# Fitting an antibody to the helices and loop of a DUF2000 protein

A surface that mixes lysines, small polar groups and hydrophobic patches is an awkward one to bind. Charges need partners, hydrophobic side chains need cover, and any polar group that loses its water needs a hydrogen bond in return. This site on a DUF2000 domain-containing protein from Pseudomonadota posed all three problems to an antibody Fv.

Target sequence: MGTKAVVILAEHLPVGLKANIAAVMGMSLGTHRPDLVGPSVATSDGMVAPGITTIPIPVLTAPGKYLSAIWAEGIDAGLDLMVPFTDAALRTKTYEEYTAKLTVVLASDMPVHGILLLGDKKSVNSLVGQLPLLS

Starting antibody: VH: QVQLVQSGAEVQKPGASVKVSCKASGYPLSLQNINWVRQATGQGLEWMGWMGSILRITGYAQKFQGRVTLTRNTSISTAYMELTSLRSEDTAVYYCATIDLDGDDFSHGFAYWGQGTLVTVSS VL: DIQLTQSPSSLSASVGDSVTITCRASQGIDKALAWYQQRPGKVPEVLIYAASTLQSGVPSRFSGSGSGTDFTLTISSLQPEDVATYYCQKSEGEPRTFGQGTRLEIK

Structure prediction before any mutation:
């Protein structure tokens, strides 16, 4: 039973924003699935590295319409976790502003700039298996 | 286990339309992303487009934009490719194809192919 | 759109030979390349994906290599059943362009 994680980013974002969005969604993954974070490791001279992911998290790119489709229609795919990074998150400075903006819009009307998916291989591949890796 | 079975050969006149079906088994069509590829006699393979099974999105090769429409009927596990305004150069075998959904990596090729449907356009 | 150019267009070789077919992409595609075999009168079958990963059930005499723009399919001990046309394909994104094909015949 294979579990697959993937980050999808809108293809026309600046590289710094792509990196930030991936980091933000990775923080949410680590909180919802702390079992995917490995133990701390020390170097031979005692420098401790905190644990990081135990599974690969490849990063793909897609046009914005594919991201909107994944957000709006991917709920029925049986995923373990779907973390969207919406335009509301991009355009606000506080979490309170973010939640206020989200509560007054339809999901179909909110642009999505990134999505993290976690689920079984078939479900993930069905949604995004044809998308290109970020290069 | 995944099988794609296509409708039979078609003969059409220039200016007409054709609709080729592709019936899927092994996985529910609701999970499969169906690609369409054609091959004129003695020629190479040409990717035409795809339709996402869950996402209701389509992508078409630029050459076919405006002439090809991809649809599906999940209740009978069948995908369709319709090509309009047919010309003699559209004479080809048309295939449906899909990736292996059990794959570990990305960048998969098409692991499963239909048997092909010959479409002949002649006046 | 990305163009894939195969070389040679055709070749003839003897059973037991090692043969090499190349595919060149007009832009970098990392490792997003698949190889297919199409035997006469048959549908295409994938041999290799992600440039070098052998599809399940494909004999180990087939191998692939390359990254970026230059890719190679190698058949290390040619068998009579390897008579076919071989195609490369960009195996991600849109368009999923095919190369023009390489016809292989046995002497």

Every structure and every effect on binding here was computed from a model, not measured. HC and LC mark the antibody's heavy and light chains, each numbered sequentially, and residues without a chain label belong to the target.

In the starting model, CDR-H3 ran past the target's Lys4, Lys121 and Lys122 and reached a hydrophobic patch around Pro58 and Leu60. CDR-H2 lay against the helical face bearing Tyr66, Ala69, Ile70 and Leu127, while CDR-L3 met the loop from Gln130 to Leu133. Each step was compared with the baseline, meaning the best design up to that point.

## 1. HC Asp104Thr

HC Asp104Thr produced a large predicted loss. The aspartate had formed a salt bridge with Lys121, and its backbone had hydrogen-bonded to Lys4. The mutant could not be placed reliably on the target, so its contacts were unknown. Threonine is neutral and branches close to the backbone, so it may have cost both the charge pairing and the shape of the loop. The starting design remained the baseline.

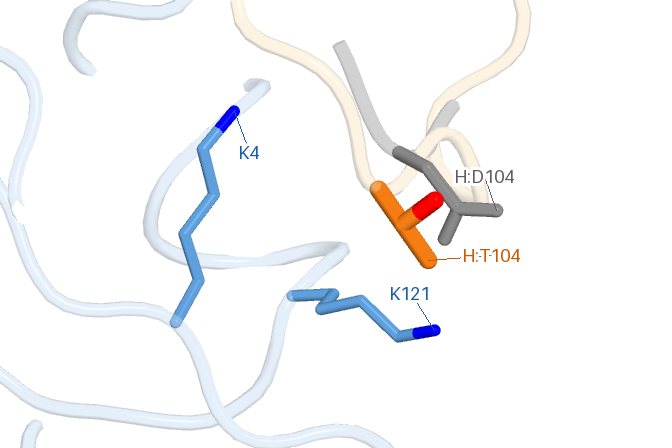
HC Asp104Thr, with the old side chain in gray, the new one in orange, and the target's Lys4 and Lys121 in blue. In every panel, a dashed line is a polar contact in that particular model; only those that persist from model to model count as bonds in the text.

## 2. HC Ile99Met/Asp105Gly

The pair HC Ile99Met/Asp105Gly ranked far worse and was dropped. HC Ile99 had rested against Gly129 and Gln130, and the backbone of HC Asp105 had bonded to Lys4. No dependable structure emerged for the variant. Glycine can make the same backbone bond but loosens a loop, and methionine is more flexible than isoleucine, so either mutation might have unsettled CDR-H3.

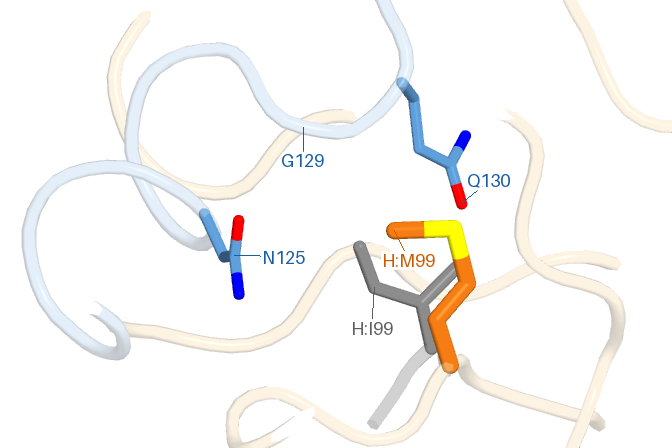
HC Ile99Met beside the target's Asn125, Gly129 and Gln130.

## 3. HC Leu55Ile/Leu101Ala

Predicted affinity decreased sharply with HC Leu55Ile/Leu101Ala. In the baseline, HC Leu55 covered Ala69, Ile70 and Leu127, while HC Leu101 lay along Lys122, Asn125 and Ser126 and made a backbone hydrogen bond to Asn125. The variant's binding mode was uncertain. Alanine would leave much of that helix uncovered, a plausible cause, although the altered branching at HC position 55 could also have mattered. Neither mutation was kept.

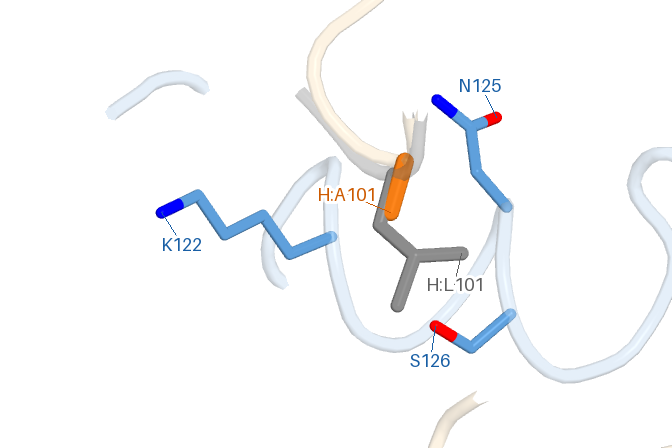
HC Leu101Ala with the target's Lys122, Asn125 and Ser126.

## 4. HC Ser107Asp

HC Ser107Asp was predicted to be damaging, and the baseline stood. The serine had only grazed Leu133, and the mutant complex was too uncertain to interpret, so contacts explained little. Another negative charge may have sat poorly beside a leucine or disturbed an already acidic loop.

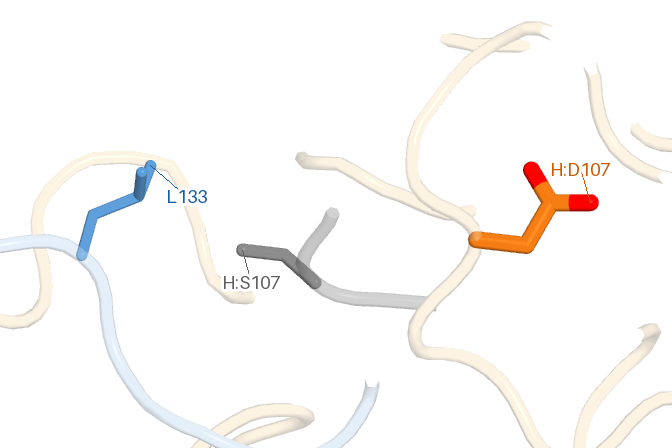
HC Ser107Asp near the target's Leu133, with the variant laid onto the earlier design's pose.

## 5. HC Phe106Met

HC Phe106Met brought a predicted gain and entered the baseline. The phenylalanine had touched Lys4, Val6, Pro58, Leu60 and Gly129. Methionine gave up Lys4 and Val6, kept the others and reached Leu133. Elsewhere, HC Asn33 settled against Gln130, and HC Leu101 gained a hydrogen bond between its backbone and that of Lys122. A flexible hydrophobic chain probably followed this patch better than a rigid ring, letting neighbouring residues seat more closely.

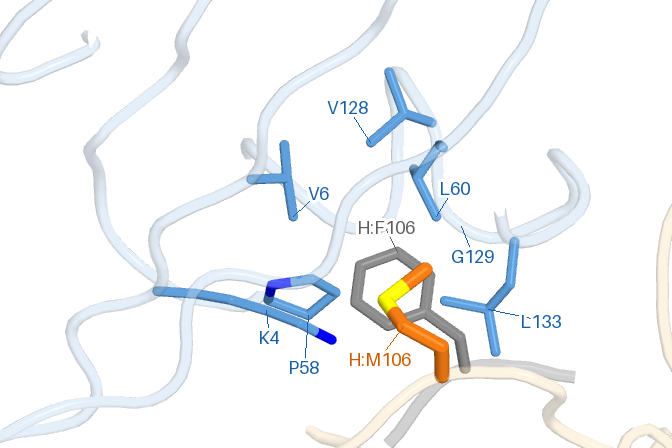
HC Phe106Met among the target's Lys4, Val6, Pro58, Leu60, Gly129 and Leu133.

## 6. LC Glu92Asp

With LC Glu92Asp, predicted affinity increased, and the mutation was carried forward. Both acids lay against Pro132 and hydrogen-bonded to the backbone of Leu133, so the local contacts did not explain the difference. Farther away, HC His108 gained a hydrogen bond to Asn125, while HC Ser53 lost one to Ser126. Aspartate is a methylene shorter and may have made the same bond while giving up less freedom of movement.

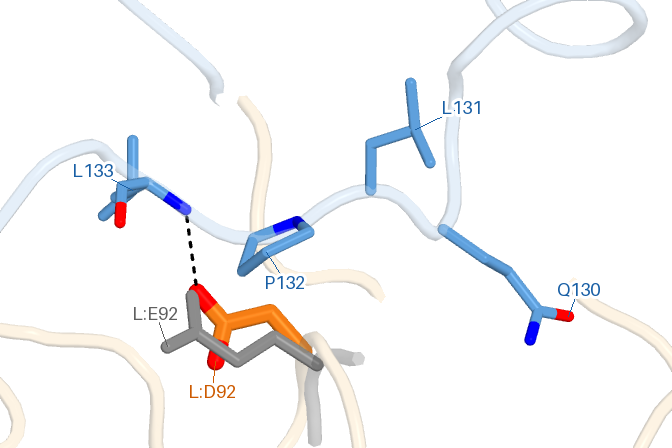
LC Glu92Asp against the target loop from Gln130 to Leu133.

## 7. HC Gly103Thr

HC Gly103Thr ranked worse and was set aside. Threonine preserved the glycine's backbone hydrogen bonds to Lys4 and Asn125. The changes appeared in CDR-H2, where HC Ile54 lost touch with Ala69 and Ile70, while HC Trp50 picked up Tyr66 and HC Leu55 picked up Ala69. These exchanges offered no clear cause. Glycine permits backbone angles that are costly for threonine, so the same bonds may have come with more strain.

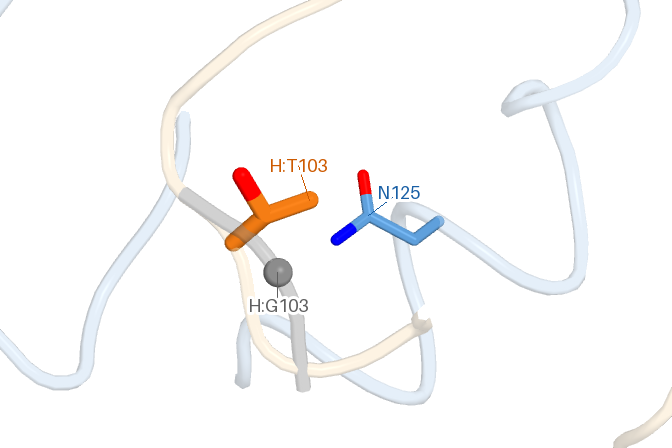
HC Gly103Thr next to the target's Asn125.

## 8. HC Tyr27Leu/LC Asp92Asn

Combining HC Tyr27Leu/LC Asp92Asn gave a predicted loss, leaving the baseline unchanged. Leucine still met Lys122, as the tyrosine had. Asparagine stayed against Pro132 but lacked the hydrogen bond to the Leu133 backbone, and some CDR-H2 contacts shifted too. A neutral amide is generally a weaker acceptor than a carboxylate, which could account for the result, but the two mutations were not tested separately.

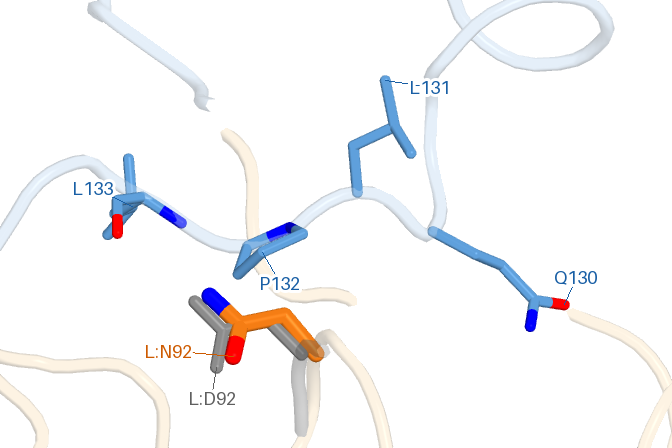
LC Asp92Asn with the target's Gln130, Leu131, Pro132 and Leu133.

## 9. HC Gly52Asn/Ile54Gln

HC Gly52Asn/Ile54Gln was predicted to be advantageous, and both mutations joined the baseline. The glycine had made no lasting contact, whereas asparagine hydrogen-bonded to Tyr66 and to the backbones of Ser126 and Leu127. HC Ile54 had touched Ala69, Ile70, Glu73 and Leu127. Glutamine kept only Leu127 and added a hydrogen bond to Ser126.

Around them, HC Trp50 and HC Leu55 closed onto Tyr66, and the latter also reached Ala69, although HC Ser53 and HC Thr58 lost hydrogen bonds. The pair seemed to supply partners for polar groups at the edge of a hydrophobic face while neighbours kept that face covered.

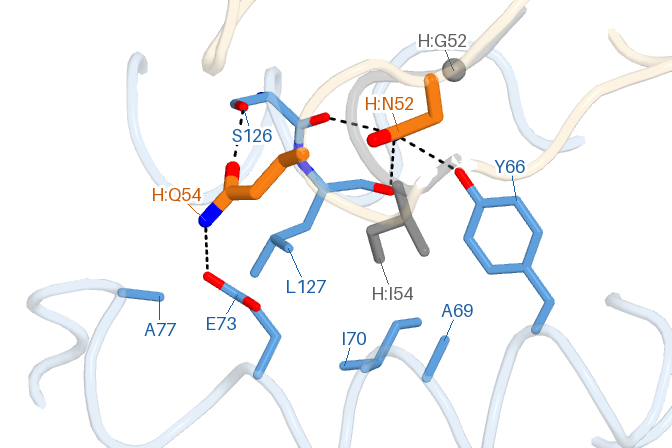
HC Gly52Asn/Ile54Gln facing the target's Tyr66, Ala69, Ile70, Glu73, Ser126 and Leu127.

## 10. HC Leu101Ile/LC Arg96Lys

Predicted affinity decreased with HC Leu101Ile/LC Arg96Lys, so neither was retained. Lysine reproduced the arginine's contacts, lying against Gln130 and bonding to its backbone. Isoleucine kept the leucine's hold on Asn125 but lost the Ser126 contact and the backbone bond to Lys122. HC Met106 also came away from Gly129. This pattern pointed to the isoleucine, whose branch sits nearer the backbone, without proving it responsible.

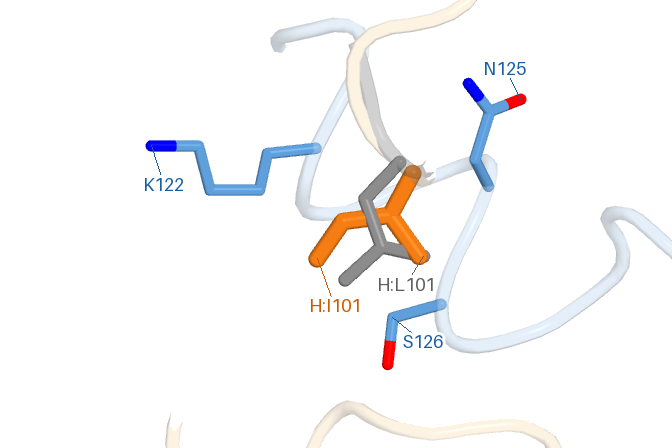
HC Leu101Ile alongside the target's Lys122, Asn125 and Ser126.

## 11. HC Asn52Thr

HC Asn52Thr ranked worse, and asparagine stayed. The hydrogen bonds to Tyr66, Ser126 and Leu127 disappeared, and threonine found no consistent partner. HC Leu31, HC Asn33 and HC Trp50 also lost some packing. Threonine is polar too, but it probably lacked the reach of the amide and its separate donor and acceptor groups. This supported a role for HC Asn52 in step 9, while leaving the contribution of HC Gln54 open.

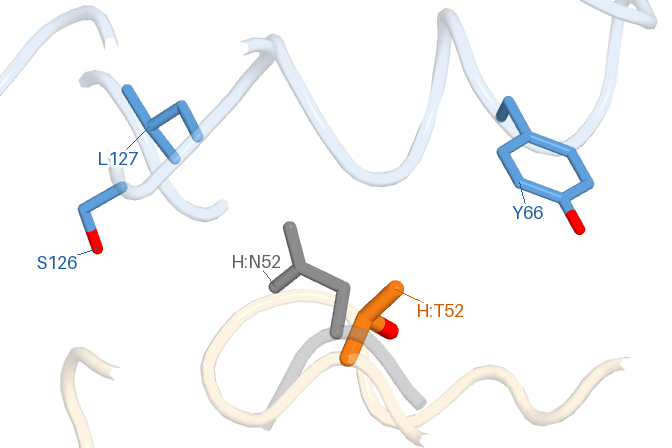
HC Asn52Thr with the target's Tyr66, Ser126 and Leu127.

## 12. LC Arg96His

LC Arg96His was predicted to be tolerated, ranking about level with the baseline without replacing it. The arginine's packing and backbone bond at Gln130 gave way to a hydrogen bond from histidine to that residue's side chain. HC His108 gained contacts with Lys4 and Asn125, and HC Leu31 stopped packing against Ser126. These small exchanges may have cancelled out.

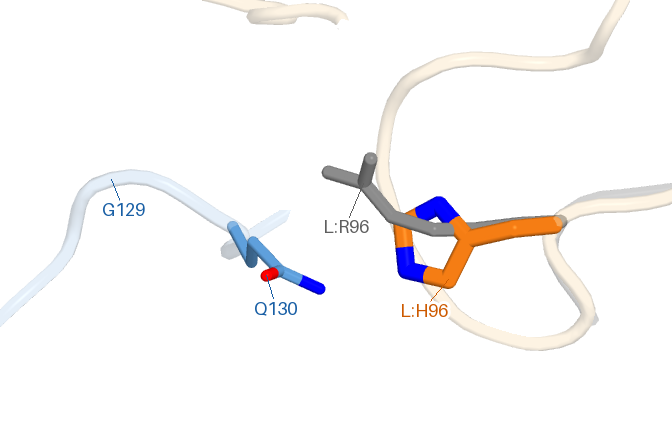
LC Arg96His near the target's Gly129 and Gln130.

## 13. HC Leu31Lys/LC Arg96Ala

HC Leu31Lys/LC Arg96Ala left predicted affinity essentially unchanged and was not adopted. Lysine retained the leucine's backbone hydrogen bond to Ser126, though not its packing. Alanine no longer engaged Gln130, and HC Asn33 and HC Ile99 also drew away from it, while HC His108 gained a bond to Lys4. Unless opposing effects masked each other, neither original side chain appeared to contribute much.

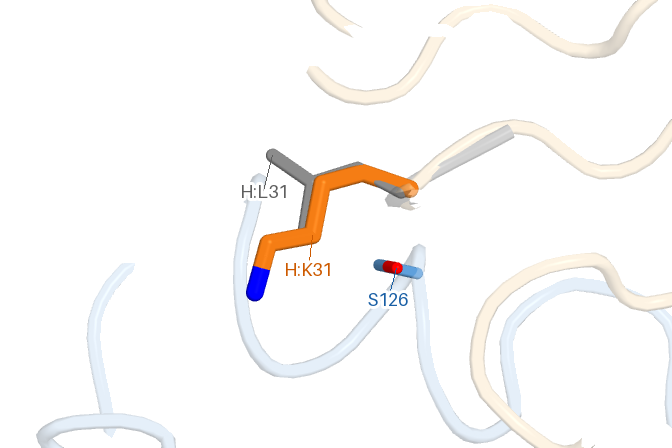
HC Leu31Lys beside the target's Ser126.

## 14. LC Arg96Gln

LC Arg96Gln ranked about the same, so the baseline kept its arginine. Glutamine only brushed Gln130, without the backbone bond, and HC Leu31 again lost its packing on Ser126. With histidine, alanine and glutamine all accommodated, the arginine's contacts looked dispensable. That made HC Leu101Ile the likelier cause of the predicted loss in step 10.

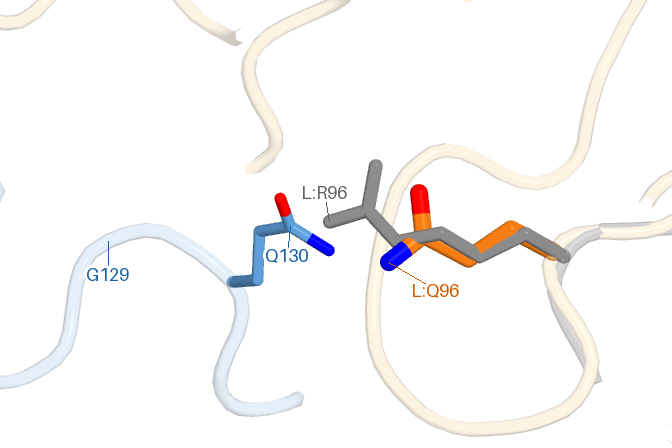
LC Arg96Gln with the target's Gly129 and Gln130.

## The resulting design

The best design was the baseline established in step 9. It carried HC Gly52Asn/Ile54Gln/Phe106Met and LC Glu92Asp, ranked far better than the start, and had a confidently modelled interface.

Final antibody: VH: QVQLVQSGAEVQKPGASVKVSCKASGYPLSLQNINWVRQATGQGLEWMGWMNSQLRITGYAQKFQGRVTLTRNTSISTAYMELTSLRSEDTAVYYCATIDLDGDDMSHGFAYWGQGTLVTVSS VL: DIQLTQSPSSLSASVGDSVTITCRASQGIDKALAWYQQRPGKVPEVLIYAASTLQSGVPSRFSGSGSGTDFTLTISSLQPEDVATYYCQKSDGEPRTFGQGTRLEIK

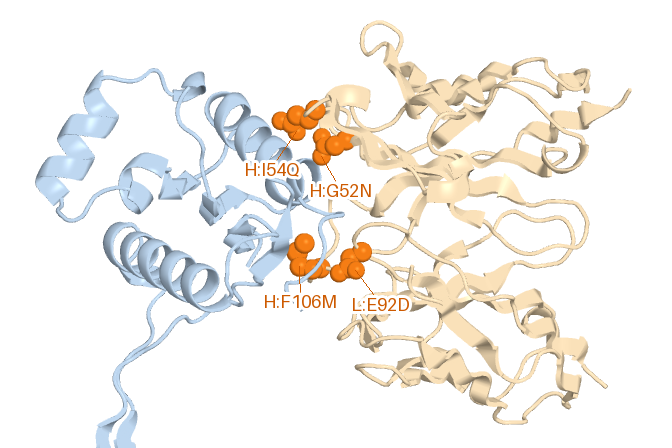
The whole final complex, with the target in pale blue, the antibody in pale orange, and side chains that differ from the start as orange spheres.

## What this target wants from a binder

Along the lysine-bearing helix, the predictions favored keeping CDR-H3 largely intact: leucine at HC 101, glycine at HC 103 and aspartate at HC 104 opposite Lys121. HC Asp102 paired with Lys122 but was never varied. On the Pro58 and Leu60 patch, flexible methionine at HC 106 was preferred to phenylalanine.

Exposed target backbone offered the other footholds. The models favored asparagine at HC 52 for Ser126 and Leu127, in company with glutamine at HC 54, while HC Leu55 covered the adjoining hydrophobic face. At LC 92, they preferred the shorter acid, aspartate, against the Leu133 backbone. LC 96 accepted varied side chains despite its place in the interface.

The predictions argued against threonine at HC 52, 103 or 104 and an added acid at HC 107. Shrinking or rebranching HC Leu101, neutralizing LC Asp92, and introducing HC Ile99Met/Asp105Gly also looked unfavorable, though that evidence came only from paired mutations. Overall, they favored short polar side chains that reached the target's backbone, pliable hydrophobic packing, and acids placed directly opposite its lysines.